Fitting a nanobody to the loops of an SRPBCC family protein

A binding site made mostly of loops poses an awkward chemical problem. Glycines offer no side chain to hold, prolines offer small nonpolar surfaces, and exposed backbone groups are already hydrogen bonded to water, which any binder has to displace. That described much of this site on an SRPBCC family protein from Pseudomonadota, along with a few charged residues and a stretch of helix. All structures and binding outcomes here were computed, and none was measured.

The target sequence, possibly one domain of the full protein: MTTVNVSETVAASADDVWRIISDFGGVEPNEMIAGCTVDGEGVGAVRTITLNGGGEIIESLESHDNSAQVFSYAIINDCPLPVKNYLSTVKVSDDGNGGATVDWSSTFEAAGAPEDTVVDLIKGVYKGGIARVRSKLGL

The starting binder, a nanobody of 115 residues: QVQLQESGGGLVQAGGSLRLSCAASGSNARINRLTWYRQAPGKQREWVATMPTAILLLYASSVEGRFTLSRDNAKNTVYLQMNSLKPEDTAVYYCNLRQNGVDYWGQGTQVTVSS

The predicted pose of the binder on its target:
Amino acid sequence: MTTVNVSETVAASADDVWRIISDFGGVEPNEMIAGCTVDGEGVGAVRTITLNGGGEIIESLESHDNSAQVFSYAIINDCPLPVKNYLSTVKVSDDGNGGATVDWSSTFEAAGAPEDTVVDLIKGVYKGGIARVRSKLGL
Amino acid sequence: QVQLQESGGGLVQAGGSLRLSCAASGSNARINRLTWYRQAPGKQREWVATMPTAILLLYASSVEGRFTLSRDNAKNTVYLQMNSLKPEDTAVYYCNLRQNGVDYWGQGTQVTVSS
């Protein structure tokens, strides 16, 4: 079992960061992502992320707590990323200085590439996601 | 139900080039993620490169900059372009594809690099 954790601060309130990052269907196109659709609301909602270059990642929302500012999601298909049994948790907290800390973590099994290569790939995905949050906030 | 066939191996001088192919066939076979491994005589199989998508490409450090992945979706085929070959690249090269929870393997293609 492999664990990844990325922790970064964002120069905005925890509530503002949470509003953006907790929007399960709010995945925007980028170099890797062609689009995202979501079916359902709240826990049990399923998002389909279509990838540039082919394939899709299908994820279910496993838990969501607005007061604790934490949610979790799992990959539920045989997706192109070299992972199996992927479960991720995103937590936002007040950093004590008017900003927010985003803790983005996961557990999975590396499959189809070495663990260290997959860890680096997943870390890049999380750092990119946090960069998107900053961009949406004008930071 | 998915079958993989490697081809394109052969004997080449050091510094030369080869292009390996991995063609996928069978019931609804689609290349989402394809992985190349290699195994030299008396050694354990080692990872060479992975193609999760046509634009996300992962390489072992020993081959990065010399080997290039590409794909032809119409032929359901992934290519491994191998340039600046070294004797250390001598191995049987295998491709692997995961589909519907099952890993599929080809039979391998021999690459021999002479000095």

Numbering runs sequentially along each chain and follows no antibody scheme. In the starting model, the binder's CDR1 met the target's Pro80 to Pro82 loop and Gly112. CDR2 reached from the target's Leu51 and Gly53 to its helical Thr117 and Leu121, CDR3 faced Asp78, and the binder's framework Trp47 lay against the target's Ala113 and Pro114. Each design was made from the best one so far, which I'll call the baseline.

With R33S in CDR1, predicted affinity for the target fell sharply. The binder's Arg33 had rested against the target's Pro80 and Pro82 and hydrogen bonded to the backbone of Leu81. With serine, no reliable bound arrangement emerged, so there were no new contacts to read. Arginine combines a long nonpolar stem with a hydrogen-bonding tip, and serine was presumably too short to do either job.

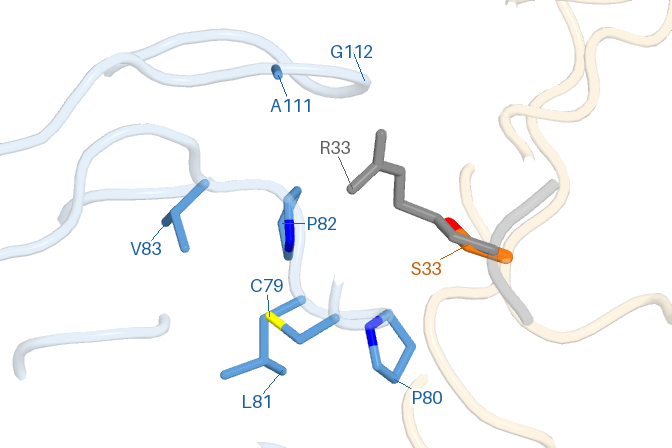
R33S beside the target's Cys79 to Val83, Ala111 and Gly112, with the old side chain gray, the new one orange and target residues blue. These views use one predicted model apiece and draw its polar contacts as dashes; only those that persist from model to model count as bonds in the text.

Introducing T50N in CDR2 gave a decline in predicted binding. Like threonine, the binder's Asn50 hydrogen bonded to the backbone of the target's Gly112, but its surroundings shifted. The binder's Arg30 and Arg33 gained salt bridges to the target's Asp78, and Arg33 also bonded to that residue's backbone. Meanwhile Arg33 left Pro82, the binder's Thr35 lost its bond to Gly112, and its Thr53 came off Leu51. The new charge pairs apparently did not make up for the disturbed fit.

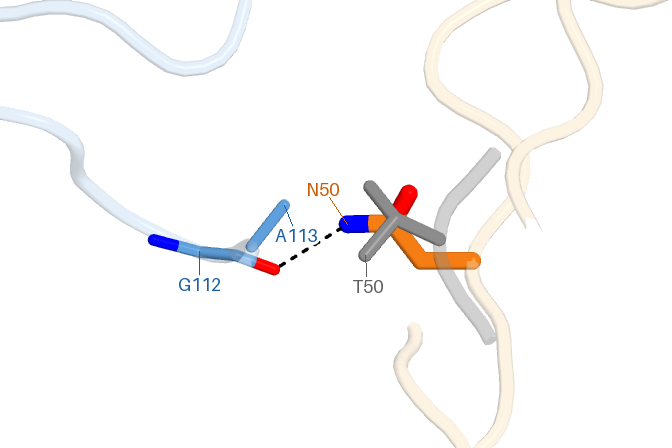
T50N next to the target's Gly112 and Ala113.

Edited by R33W, the binder was predicted to bind far less strongly. In place of arginine's contacts with the target's proline loop, there was again no trustworthy pose. Tryptophan is large and often stacks well on proline, so size alone was evidently not enough. Taken with serine, this suggested a need for a long, flexible side chain with a polar end.

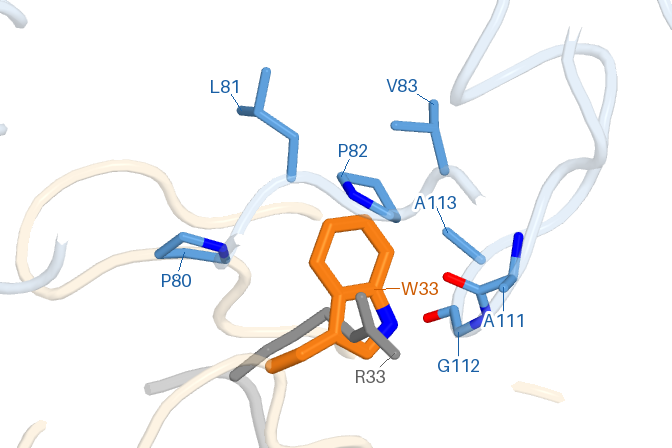
R33W laid onto the earlier design's pose, with the target's Pro80 to Val83 and Ala111 to Ala113.

For the R98H variant in CDR3, binding was expected to be stronger than the baseline's. The binder's Arg98 had formed a salt bridge with the target's Asp78, but it also sat close to the target's positively charged Lys84. His98 hydrogen bonded to Asp78 without that like-charge encounter, although the binder's Arg33 lost its contact with Pro80. Histidine is mostly uncharged at neutral pH, so it probably kept a useful link to the acid while easing repulsion from the lysine. R98H was carried forward.

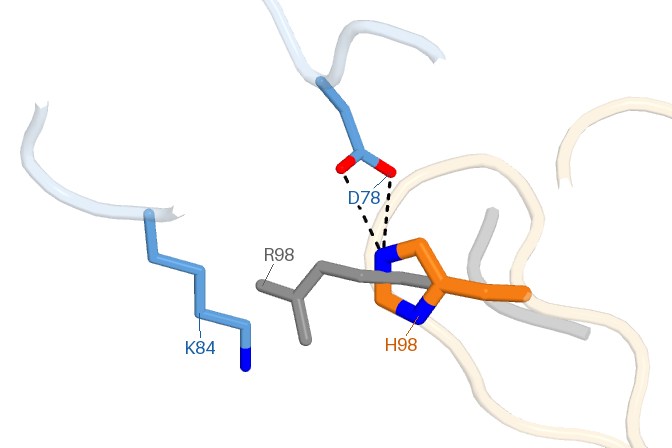
R98H with the target's Asp78 and Lys84.

Binding was next modelled for T50L, and the result was a large loss relative to the baseline. Leucine has no hydroxyl, so the binder's Leu50 gave up the bond to the target's Gly112 and leaned on Pro82. The binder's Trp47 picked up a bond to the Gly112 backbone but left Thr117, while Arg33 lost Pro82 and Thr53 lost Leu51. As with asparagine, a larger side chain here seemed to unsettle its neighbors.

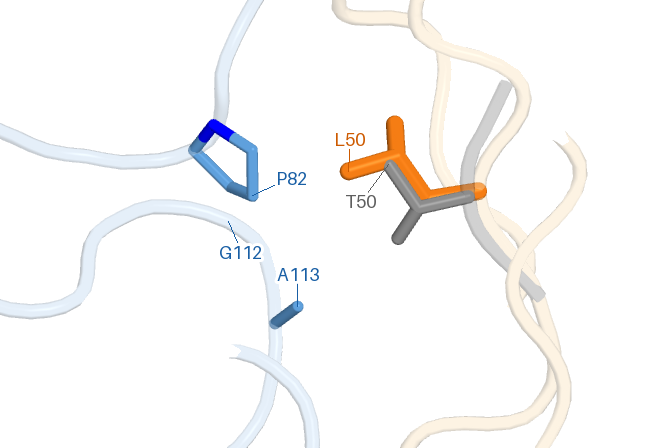
T50L among the target's Pro82, Gly112 and Ala113.

In the case of T53A, also in CDR2, computed affinity dropped steeply. The binder's Thr53 had nestled against the target's Leu51 and Gly53, whereas alanine made no consistent contact. Next door, the binder's Ala54 lost its backbone bond to Gly53, and Ile55 moved from the target's Asn52 to Glu31. The binder's Asn32 and Pro52 found new contacts on Pro80 and Pro82, respectively. I read this as CDR2 slipping once the side chain that located it was trimmed.

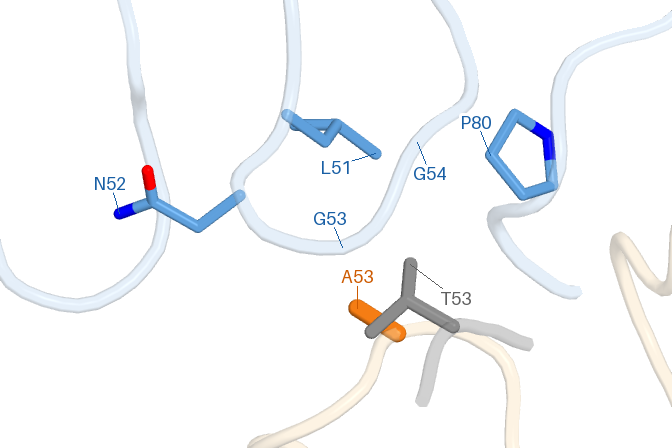
T53A beside the target's Leu51 to Gly54 and Pro80.

Putting in T53N brought an improvement in predicted binding. The binder's Asn53 gave up threonine's contact with the target's Leu51, but lay against Gly53 and Gly54 and hydrogen bonded to the backbone of Asn52 and Gly54. A glycine-rich turn leaves its peptide groups accessible, and asparagine's short amide can both donate and accept hydrogen bonds, which likely explains the match. The baseline now carried R98H+T53N.

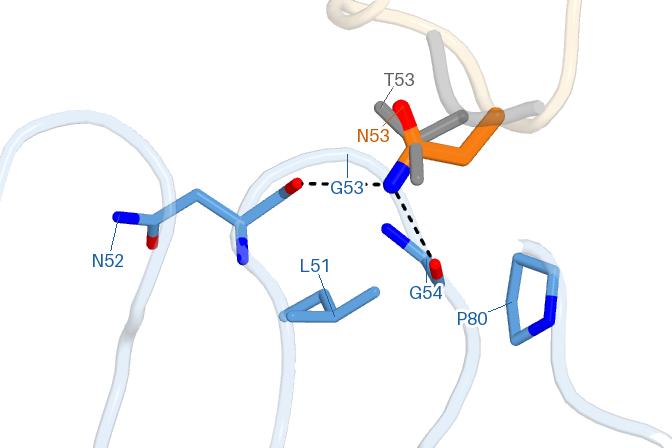
T53N with the target's Leu51 to Gly54 and Pro80.

With the N53K swap, the binder was expected to hold the target much more weakly. Asparagine's bonds and close fit to the target's glycine turn gave way to a model with no dependable binding position. Lysine is polar too, but it is longer, charged and only a donor. It probably could not stand in for a compact amide so close to the backbone.

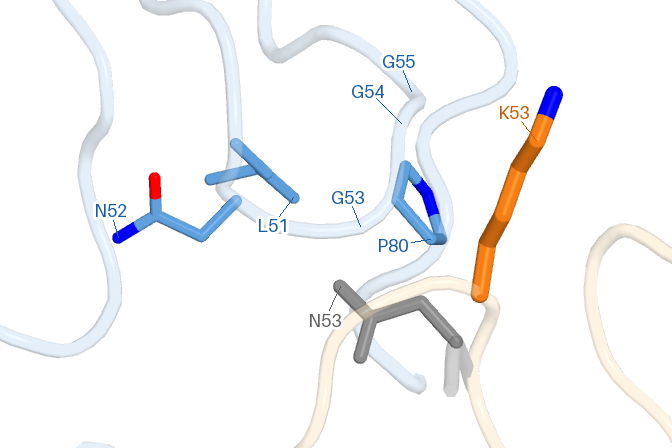
N53K near the target's Leu51 to Gly55 and Pro80.

For A54F, the next position in CDR2, the expectation was binding far weaker than the baseline's. The binder's Phe54 kept alanine's backbone-to-backbone bond and its packing with the target's Gly53. However, the neighboring Asn53 lost both its hydrogen bond and its packing with the target's Gly54. The ring found no new partner, and accommodating it may have nudged the loop out of place.

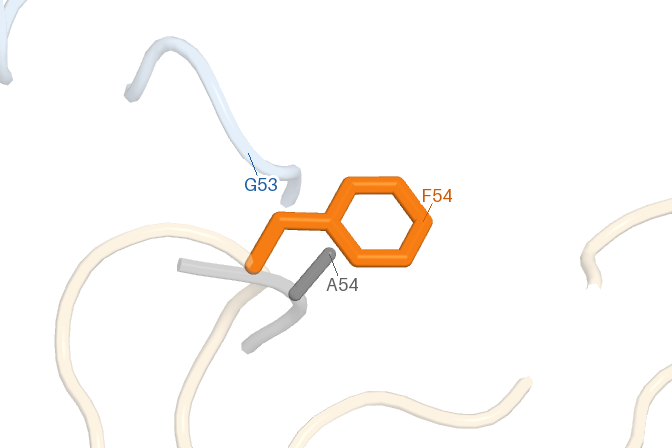
A54F beside the target's Gly53.

When I55S was assessed, the outcome was a loss in predicted binding. The binder's Ile55 had covered the target's Asn52 and Gly53, and serine traded that for a hydrogen bond to the Gly53 backbone. Such a bond has to compete with water, and here it seemed to be worth less than the surface that isoleucine buried.

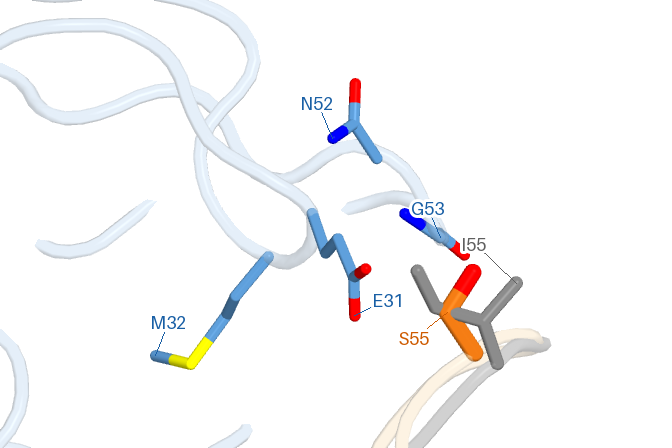
I55S with the target's Glu31, Met32, Asn52 and Gly53.

When T50N was applied again, now on the R98H+T53N baseline, predicted affinity decreased greatly. This time the binder's Asn50 only grazed the target's Gly112, without threonine's hydrogen bond. Arg33 again gained a salt bridge to Asp78 and left Pro82, Thr35 again lost Gly112, and Trp47 came off Thr117. The similar pattern on both backgrounds suggested that threonine's compact shape mattered along with its polarity.

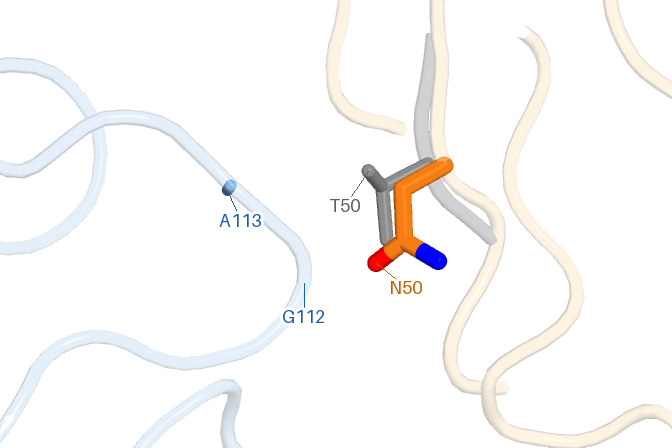
T50N on the R98H+T53N background, with the target's Gly112 and Ala113.

Introducing A54L led to a decline in computed binding. The binder's Leu54 kept the same backbone bond and packing with the target's Gly53 that alanine had, and nothing changed elsewhere, so the contacts did not explain the drop. Still, neither larger side chain tried here had gained anything.

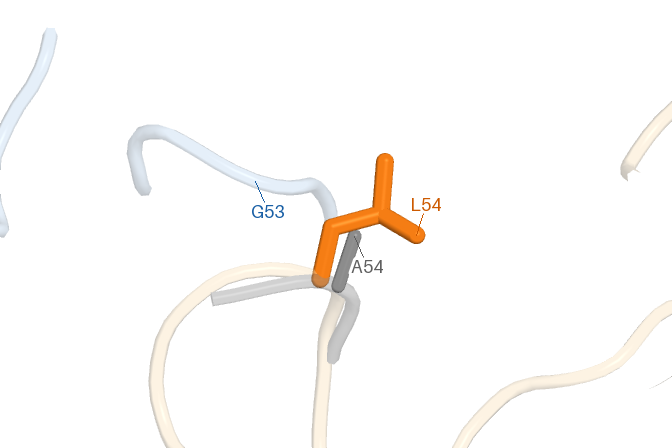
A54L next to the target's Gly53.

Carrying L56R in CDR2, the binder was predicted to bind much less tightly. Its Leu56 had sat against the target's helical Leu121, whereas arginine only brushed Asp120 and Leu121 and formed no salt bridge. The binder's Asn53 left Gly53 and Gly54 for Pro80, Ala54 lost its backbone bond to Gly53, and Asn32 gained contacts with Asp78 and Pro80. The leucine pairing had probably helped hold all of CDR2 in position, a job poorly suited to a charged group.

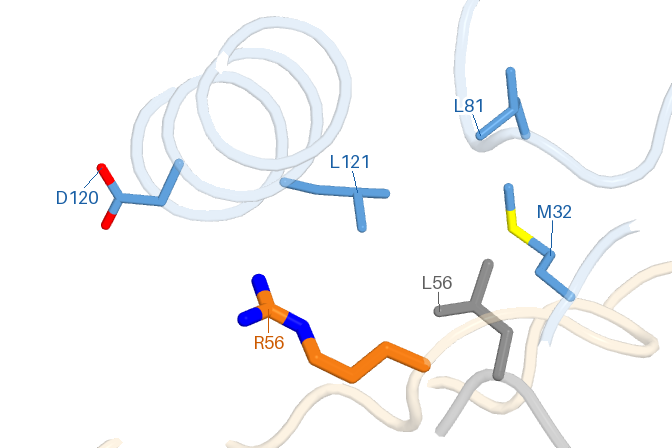
L56R among the target's Met32, Leu81, Asp120 and Leu121.

For the G101Y variant in CDR3, expected binding was stronger than the baseline's. The binder's Gly101 had bonded to the target's Asp78 through its backbone. Tyr101 kept that bond, added one to the backbone of Asp78, and packed against the same residue. The likely advantage was that a ring with a polar tip extended the interface without displacing anything. G101Y joined the baseline.

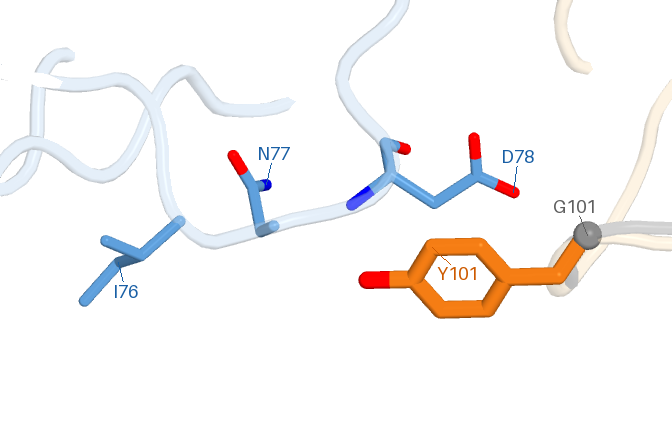
G101Y with the target's Ile76, Asn77 and Asp78.

Binding was evaluated for R33K, and the result was a predicted loss against the baseline. Where the binder's Arg33 had bonded to the backbone of the target's Leu81 and touched Pro82, lysine bonded to the Cys79 backbone and touched Pro80. The binder's Thr35 also lost its bond to Gly112. Lysine did less harm than serine or tryptophan had on the starting design, consistent with a need for length and flexibility, but charge alone apparently could not replace arginine's flat guanidinium group.

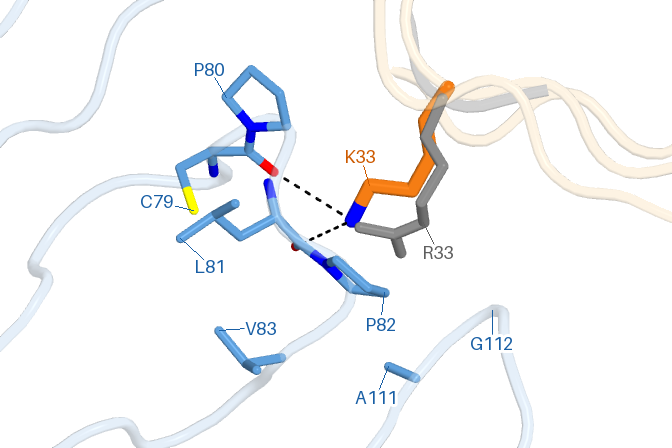
R33K beside the target's Cys79 to Val83, Ala111 and Gly112.

The best design overall was T53N+R98H+G101Y, with a confidently modelled interface and predicted binding far better than the starting nanobody's.

Its sequence: QVQLQESGGGLVQAGGSLRLSCAASGSNARINRLTWYRQAPGKQREWVATMPNAILLLYASSVEGRFTLSRDNAKNTVYLQMNSLKPEDTAVYYCNLHQNYVDYWGQGTQVTVSS

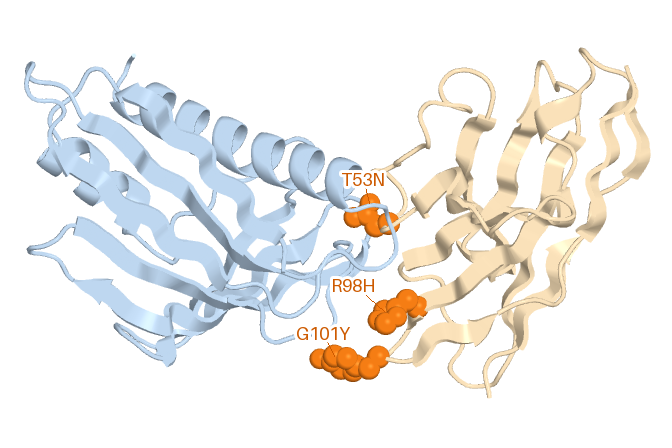
The whole final complex, with the target pale blue, the binder pale orange and the side chains that differ from the start as orange spheres.

For this target, the predictions favored side chains that fit closely against exposed backbone. That meant arginine at binder position 33 for the target's Leu81 and Pro82, threonine at 50 for Gly112, and asparagine at 53 for the glycine turn, with a small alanine at 54. They favored nonpolar cover from the binder's Ile55 over Asn52 and Gly53, and from Leu56 on Leu121. Around the target's Asp78, they preferred histidine at binder position 98 and tyrosine at 101. The binder's Thr35, Trp47, Pro52, Leu58 and Asn100 also contributed contacts, but were never varied.

The predictions argued against replacing Arg33, enlarging positions 50 or 54, shrinking 53 or 55, putting a long positive side chain at 53 or 56, and holding a positive charge near the target's Lys84. A new salt bridge or hydrogen bond was no guarantee of better predicted binding when it came at the expense of the existing fit.